# Antibody Fv designs against an archaeal RNA polymerase

The target was DNA-directed RNA polymerase from Candidatus Aenigmatarchaeota archaeon, possibly a single domain of it.

Target sequence: MGAFRYVTNRTLADKEGNADAGRIKAFVKNGSDMLEGEYKCPGCGNEGMINQFFKRPISVKCENCGFLMKLPKLKGKK

Starting Fv, numbered sequentially along each chain: VH: QVQLVQSGAEVKKPGSSVKVSCKASGGNFDLLVISWVRQAPGQGLEWMGGIDLFSGTTNYAQKFQGRVTITADESTSTAYMELSSLRSEDTAVYYCARNKAGSFDPYIAYWGRGTLVTVSS VL: DIQMTQSPSTLSASVGDRVTITCRASEGISNDLAWYQQKPGKAPKLLIYKASSLASGVPSRFSGSRSGTEFTLTISSLQPDDFATYYCQQYYSSIWTFGGGTKVEIK

Predicted structure:
């Protein structure tokens, strides 16, 4: 799609460091300040939707268990 | 509610093209994986191809490579399938289908009602 | 393309029978297999995803299982509403394929 000013599609580690416990897929459309997407919580496995103000570093809270999905700031590679 | 509304039935001559539309509502369009599946009279289901709207990646079954084009328009939440160089054996019901919103598994969860395309001389 | 060989092509059964339908994948597809039910003149309907997970609203008499590359759909006690055609479909590769279908008919 070339319509996004930000994208991420990555796995998320749980508290024990298991690297593939969860996942996040999210984007910000050109001309938008909203982060939209979906997640699989690494804490409880809950799958949910993302629709929140875009601010880096990204932090998304699981609606089921409260696990805080934090994304480190990346250099734009991967 | 999830809804897939397809364009109406078409009658086409051999050698022409058809473009079927599929308007998707009920979820974030840019997260969907949309498939096109056809079924000739009395025959089984045949996957033609699909588009992952997040990545923009399209994939086509080898049988249709070169004849099918799948596109989408974000502003209208509509996917399209165009099949060119039509033959009588392309007479079929053409379904659009999509995955479940909020799921990372791309399996087809919802189907459109289908569009009958008849190719006759 | 991954070939899905579905058997039998047609099955005659009575209400109350246990029905078993199989699909064999030509190569490993993990658990990335779905089962669909289709009645004449209607769009297909999802029954099972991830080989064994029951879709929302699907009766518990339906179940799915996997052994290697062989996948099985089971109807524990056939009901009148279950006379239909059933399809398996792999979504493991970038190119998806359906099995040839199994028509379940009244005996």

Every structure and effect on binding described here came from prediction, and should be read as an informed estimate rather than a measurement.

## The surface around target Glu38

The heavy-chain p.Leu31Tyr mutation severely compromised predicted affinity relative to the starting design, which served as the baseline. Leu31, in CDR-H1, had rested against target Lys25, Phe27, Gly37 and Glu38. With tyrosine there, the complex could not be modelled reliably, so the new contacts were unknown. A rigid ring may have been too large for the space leucine filled.

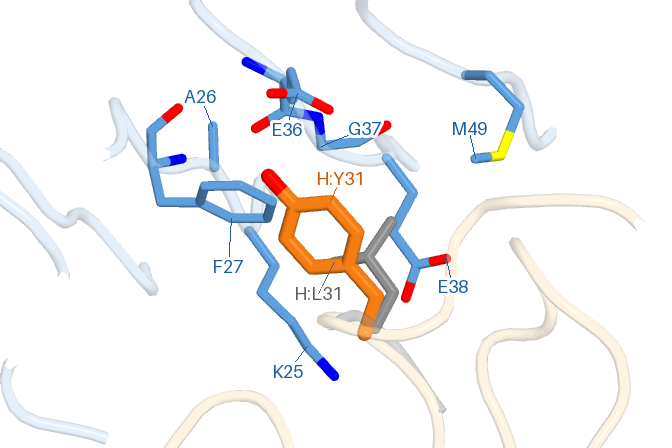
Heavy-chain p.Leu31Tyr overlaid on the baseline pose near target Lys25, Phe27, Gly37 and Glu38, with the old side chain gray, the new one orange and target residues blue. Each close-up shows one of several predicted models, with close polar atoms joined by dashes; a bond that most other predictions lack is treated as absent in the text.

Introducing heavy-chain p.Leu31Phe was predicted to lower binding sharply, and the baseline was kept. Again, no dependable binding arrangement emerged to replace the leucine contacts. Since phenylalanine lacks tyrosine's hydroxyl, the shared aromatic bulk seemed a likelier problem than polarity.

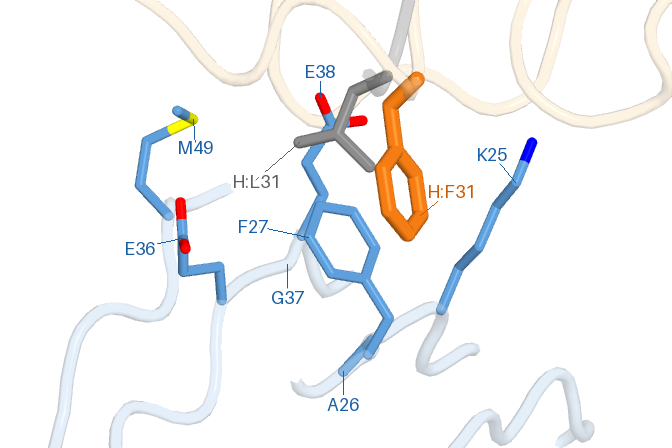
Heavy-chain p.Leu31Phe with target Lys25, Phe27, Gly37 and Glu38.

For predicted binding, heavy-chain p.Gly102Pro was highly beneficial, and this design became the baseline. Gly102, in CDR-H3, had offered only a backbone hydrogen bond to target Glu38. Proline gave that up but lay against target Glu47, Gly48 and Met49, while neighboring heavy-chain Ser103 formed its own backbone bond to Glu38. Heavy-chain Phe54 lost contact with target Ala26. The proline ring plausibly both added contact surface and stiffened the loop in a shape suited to the target.

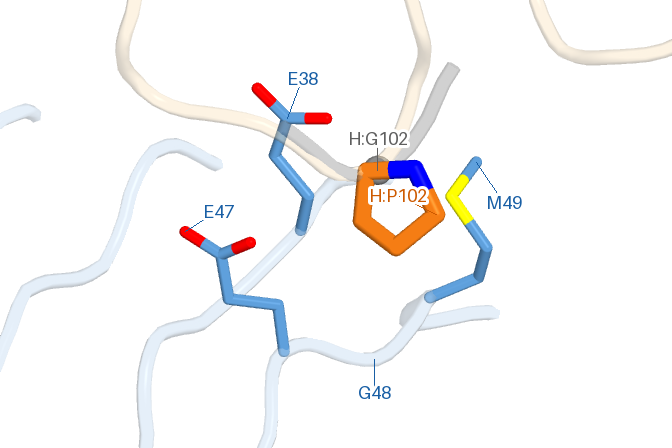
Heavy-chain p.Gly102Pro with target Glu38, Glu47, Gly48 and Met49.

Heavy-chain p.Leu31Phe, now on the Pro102 baseline, greatly weakened predicted binding and was dropped. Leucine still touched target Lys25, Phe27, Gly37 and Glu38, whereas the phenylalanine design yielded no trustworthy model of the complex. The altered CDR-H3 had apparently made no room for a ring in CDR-H1.

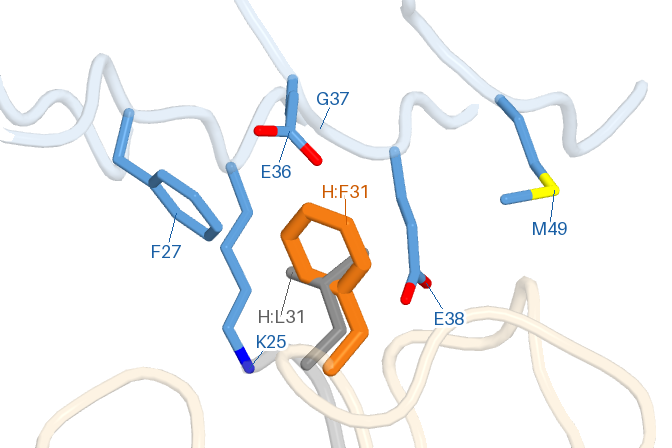
Heavy-chain p.Leu31Phe in the Pro102 background, with target Lys25, Phe27, Gly37 and Glu38.

## The flanks at target Lys29 and Met49

When the binder took on heavy-chain p.Asp30Asn, the result was an improvement in predicted binding, and the mutation was carried forward. Asp30, in CDR-H1, had lain against target Phe4 and Phe27 and formed a salt bridge with target Lys29. Asparagine kept the aromatic contacts and lost the salt bridge, so the contacts alone did not explain the gain. One possibility was that a neutral amide cost less to shield from water beside the phenylalanines than a carboxylate did.

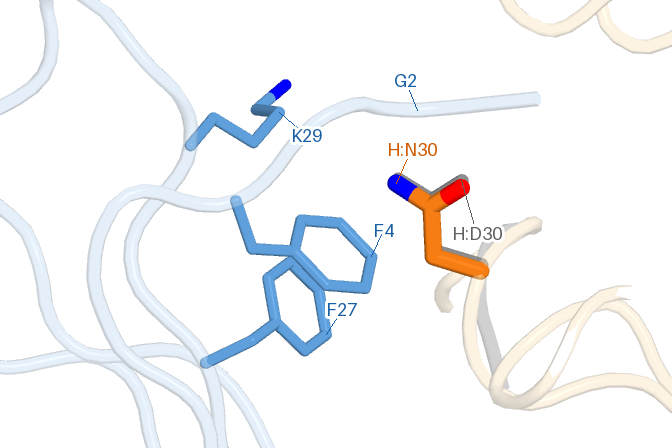
Heavy-chain p.Asp30Asn with target Phe4, Phe27 and Lys29.

The heavy-chain p.Ala101Leu mutation boosted predicted affinity and joined Asn30 and Pro102 in the baseline. Ala101, in CDR-H3, had only grazed target Glu38 and Met49, while the longer leucine settled against Met49, a natural hydrophobic partner. Heavy-chain Ser103 also gained side-chain hydrogen bonds to target Lys25 and Glu38, and heavy-chain Phe104 lost contact with target Ile24. The benefit could have come from the direct contact, from a small adjustment of the loop, or from both.

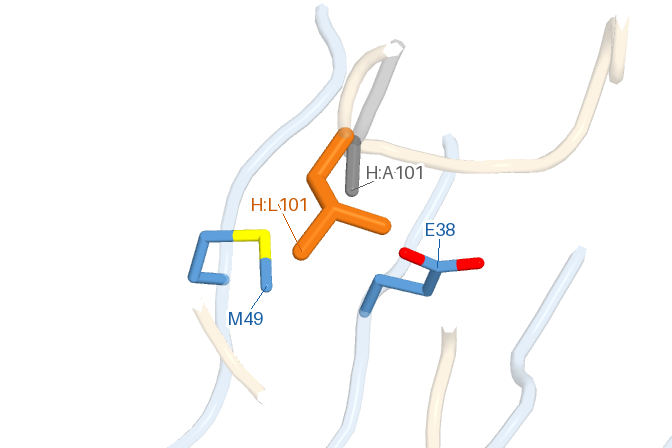
Heavy-chain p.Ala101Leu with target Glu38 and Met49.

## CDR-H2 and CDR-H1 around target Phe27

Introducing heavy-chain p.Phe54Asn lowered predicted binding drastically, so phenylalanine stayed. Its ring, projecting from CDR-H2, had covered target Val7, Asn9, Lys25 and Phe27, whereas asparagine reached only Lys25. A small polar side chain probably could not replace a broad nonpolar face on this stretch of strands.

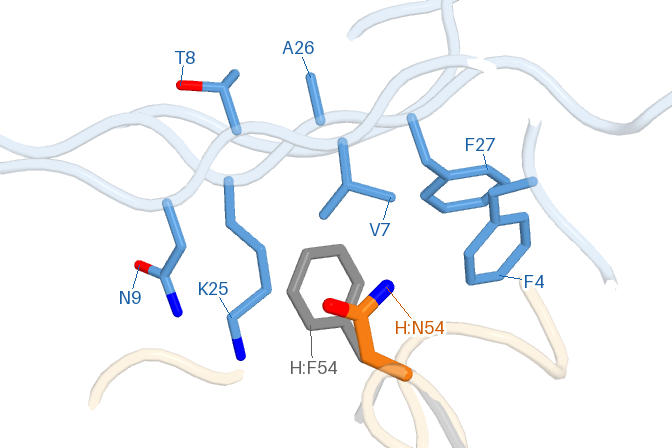
Heavy-chain p.Phe54Asn with target Val7, Asn9, Lys25 and Phe27.

For predicted binding, heavy-chain p.Asn30Lys was harmful, and Asn30 was retained. Lysine touched target Phe4 and Phe27 just as asparagine had, so no lost contact accounted for the decline. Its positive charge may have been unwelcome near target Lys29. With both aspartate and lysine faring worse than asparagine, this position appeared to prefer an uncharged residue.

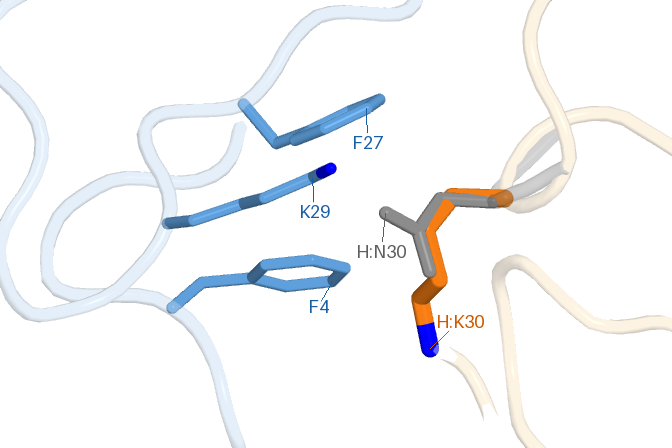
Heavy-chain p.Asn30Lys with target Phe4, Phe27 and Lys29.

Heavy-chain p.Ser55Asn left predicted binding essentially unchanged and was not adopted. Neither serine nor asparagine at this CDR-H2 position made lasting contact with the target. Although it adjoined heavy-chain Phe54, the position seemed to lie outside the working interface, where exchanging small polar residues mattered little.

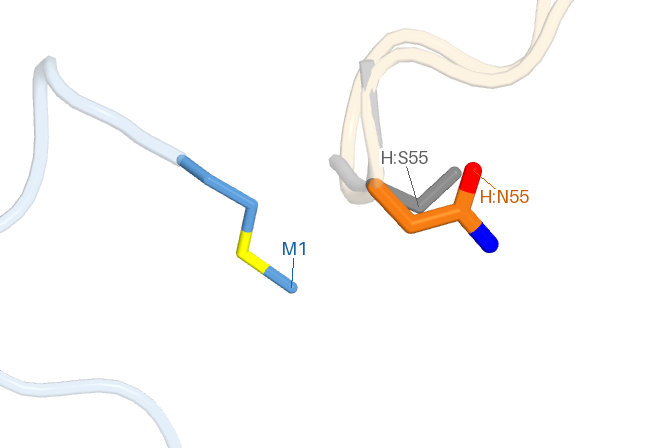
Heavy-chain p.Ser55Asn with target Met1.

With heavy-chain p.Ser55Thr, the expected result was no real change in binding, and the baseline stood. Threonine brushed target Met1, which serine had not engaged. So faint a contact with the end of the target chain, often a mobile region, presumably contributed little.

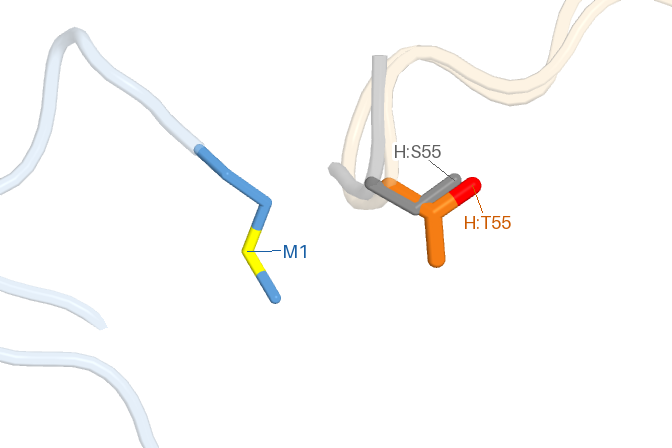
Heavy-chain p.Ser55Thr with target Met1.

The heavy-chain p.Leu31Val mutation compromised predicted affinity and was set aside. Valine kept leucine's contacts with target Lys25, Phe27 and Glu38 and added a backbone hydrogen bond to Lys25, but no longer reached Gly37. CDR-H3 contacts changed too: heavy-chain Leu101 and Pro102 both lost target Met49, heavy-chain Ser103 bonded to Lys25 through its backbone instead of its side chain, and heavy-chain Phe104 regained target Ile24. Taken with the aromatic designs, this suggested a closely sized site that valine underfilled and the rings overfilled.

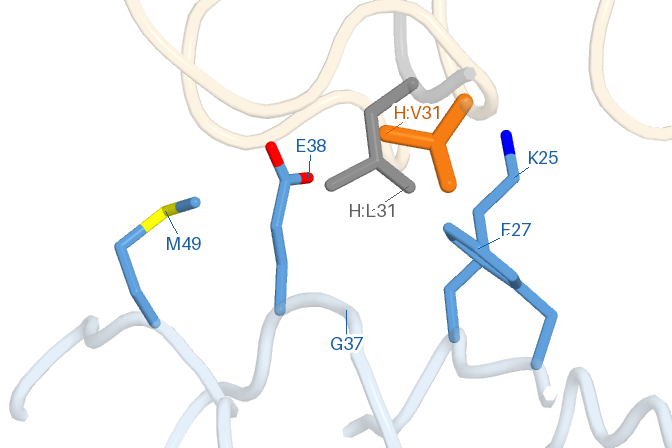
Heavy-chain p.Leu31Val with target Lys25, Phe27, Gly37, Glu38 and Met49.

## CDR-H3 across target Glu38 and Glu47

Introducing heavy-chain p.Pro102Leu was predicted to lower binding, so proline remained. In this baseline, proline lay against target Glu38, Glu47 and Met49. Leucine contacted Glu47, Gly48 and Met49 and made a backbone hydrogen bond to Glu38. Elsewhere, heavy-chain Phe54 lost target Val7, heavy-chain Leu101 lost Met49, and heavy-chain Ser103 lost its bond to target Lys25. Leucine supplied ample hydrophobic surface, so proline's advantage probably lay partly in restraining the backbone.

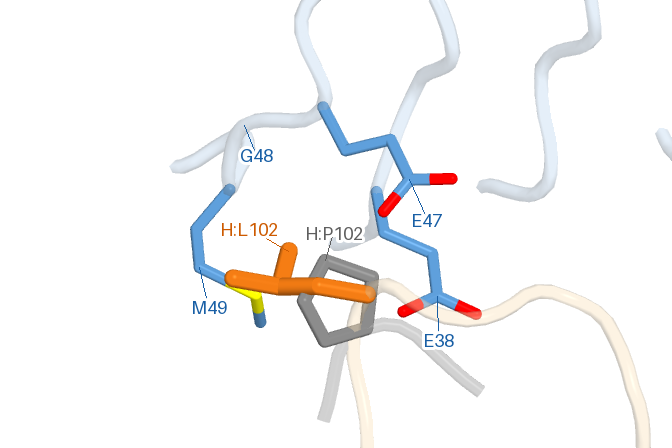
Heavy-chain p.Pro102Leu with target Glu38, Glu47, Gly48 and Met49.

For predicted binding, heavy-chain p.Leu101Thr was inconsequential, and the baseline kept leucine. Threonine only skimmed target Glu38 and Met49, much as alanine had. Heavy-chain Ser103 lost its side-chain bonds to target Lys25 and Glu38, and heavy-chain Phe104 regained target Ile24. These contacts resembled those of the Ala101 design, yet the outcome matched leucine's, so they did not explain the earlier gain. A side chain somewhat larger than alanine may have been enough.

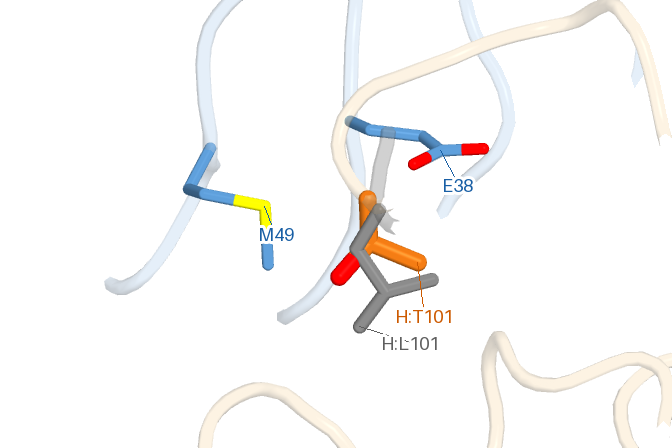
Heavy-chain p.Leu101Thr with target Glu38 and Met49.

Heavy-chain p.Phe104Trp left predicted binding about where it was and was not carried forward. Phe104 had spread across target Arg23, Lys25, Glu38, Tyr39, Lys40 and Glu47, a mostly charged patch whose long side chains offer nonpolar stems to a ring. Tryptophan covered much the same area, added Ile24 and hydrogen-bonded to Glu47. However, heavy-chain Leu101 and Pro102 lost target Met49, and Pro102 also lost Glu38. The gains and losses may have cancelled.

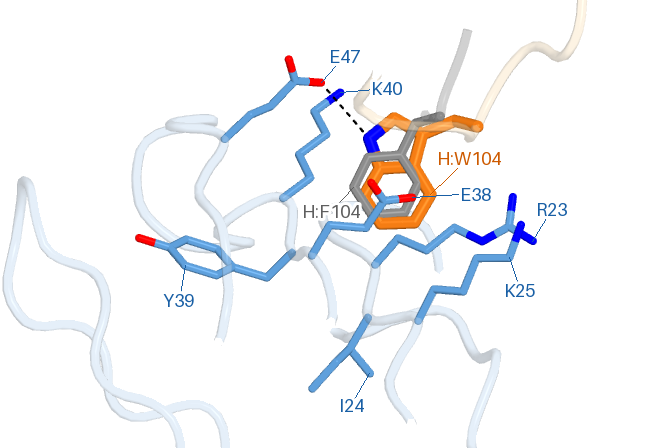
Heavy-chain p.Phe104Trp with target Arg23, Ile24, Lys25, Glu38, Tyr39, Lys40 and Glu47.

When the binder took on heavy-chain p.Phe104Tyr, the result was a loss of predicted binding, and Phe104 was kept. Tyrosine hydrogen-bonded to target Glu47 and still touched Arg23 and Lys40, but gave up Lys25, Glu38 and Tyr39. Heavy-chain Pro102 also lost target Met49. Accommodating the hydroxyl may have drawn the ring off the strands. Tryptophan had bonded to Glu47 while preserving that coverage, which suggested that coverage mattered more than the bond.

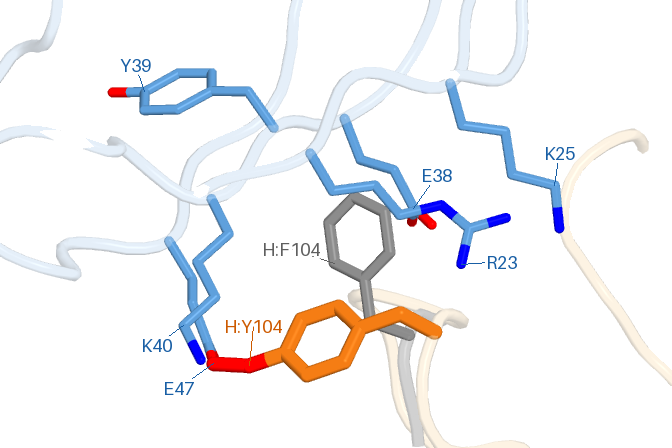
Heavy-chain p.Phe104Tyr with target Arg23, Lys25, Glu38, Tyr39, Lys40 and Glu47.

The heavy-chain p.Pro102Ala mutation badly compromised predicted affinity, and the baseline was unchanged. Alanine touched target Glu47 but not Met49, and made a backbone hydrogen bond to Glu38, as glycine and leucine had. Heavy-chain Ser103 lost all its hydrogen bonds to target Lys25 and Glu38, including the backbone one. Alanine offered neither proline's rigidity nor leucine's reach, which could explain why it fell further than leucine did.

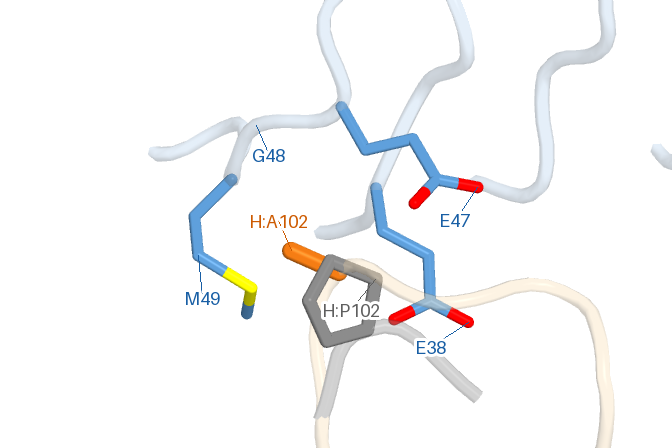
Heavy-chain p.Pro102Ala with target Glu38, Glu47, Gly48 and Met49.

Introducing heavy-chain p.Ser103Gly left predicted binding intact, without displacing the baseline. Glycine removed the hydroxyl that had bonded to target Lys25 and Glu38, but preserved the backbone hydrogen bond to Glu38. As the Thr101 design had also suggested, the serine side-chain bonds appeared dispensable, perhaps because water could satisfy those charged groups equally well.

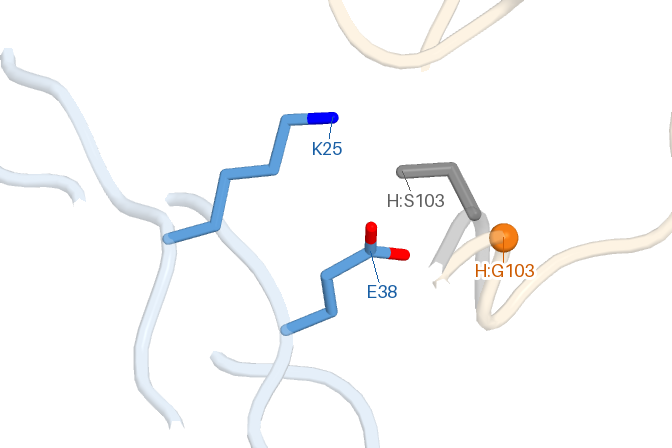
Heavy-chain p.Ser103Gly with target Lys25 and Glu38.

## The whole interface

The best design carried heavy-chain p.Asp30Asn, p.Ala101Leu and p.Gly102Pro, and was predicted to bind far better than the starting Fv.

Final sequence: VH: QVQLVQSGAEVKKPGSSVKVSCKASGGNFNLLVISWVRQAPGQGLEWMGGIDLFSGTTNYAQKFQGRVTITADESTSTAYMELSSLRSEDTAVYYCARNKLPSFDPYIAYWGRGTLVTVSS VL: DIQMTQSPSTLSASVGDRVTITCRASEGISNDLAWYQQKPGKAPKLLIYKASSLASGVPSRFSGSRSGTEFTLTISSLQPDDFATYYCQQYYSSIWTFGGGTKVEIK

Its confidently modelled interface was made by the heavy chain, with no light-chain contacts evident. Besides the contacts already described, heavy-chain Asn28 touched target Phe27 and hydrogen-bonded to target Glu36, and heavy-chain framework residue Glu74 formed a salt bridge with target Lys29. Neither heavy-chain position was varied.

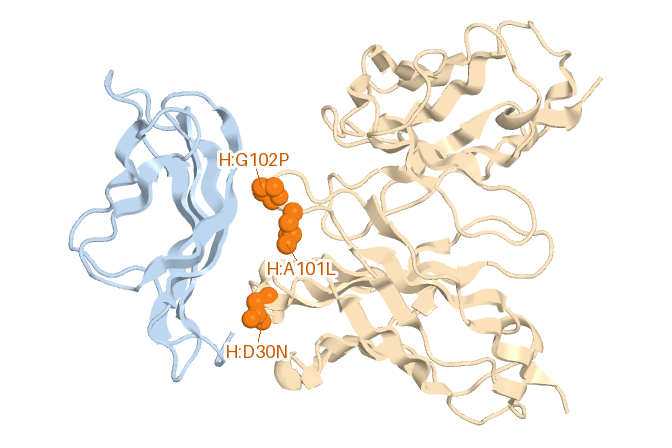
The whole final complex, with the target pale blue, the binder pale orange and side chains that differ from the start shown as orange spheres.

## What the target wanted from a binder

The predictions favored well-fitted nonpolar side chains laid across the target's strands, with heavy-chain positions 31, 54, 102 and 104 carrying the interface. Position 31 needed leucine's size and shape against target Lys25, Phe27, Gly37 and Glu38. Position 54 favored phenylalanine over target Val7, Asn9 and Phe27, although only asparagine was compared. Position 102 did best with proline beside target Glu47 and Met49, and position 104 accepted phenylalanine or tryptophan spanning target Lys25 and Glu38 through Lys40.

Around that core, the predictions preferred neutral asparagine at heavy-chain position 30 and leucine or threonine at 101. Position 103 could do without its side chain while its backbone still bonded to target Glu38, and position 55 was indifferent to the small polar residues tried.

The heavy-chain choices they disfavored were aromatic rings or valine at 31, a charge of either sign at 30, a small polar residue at 54, glycine, alanine or leucine at 102, and tyrosine at 104. Extra hydrogen bonds and salt bridges were a poor guide to predicted affinity on this charged surface, where close fit and a restrained CDR-H3 appeared to count for more.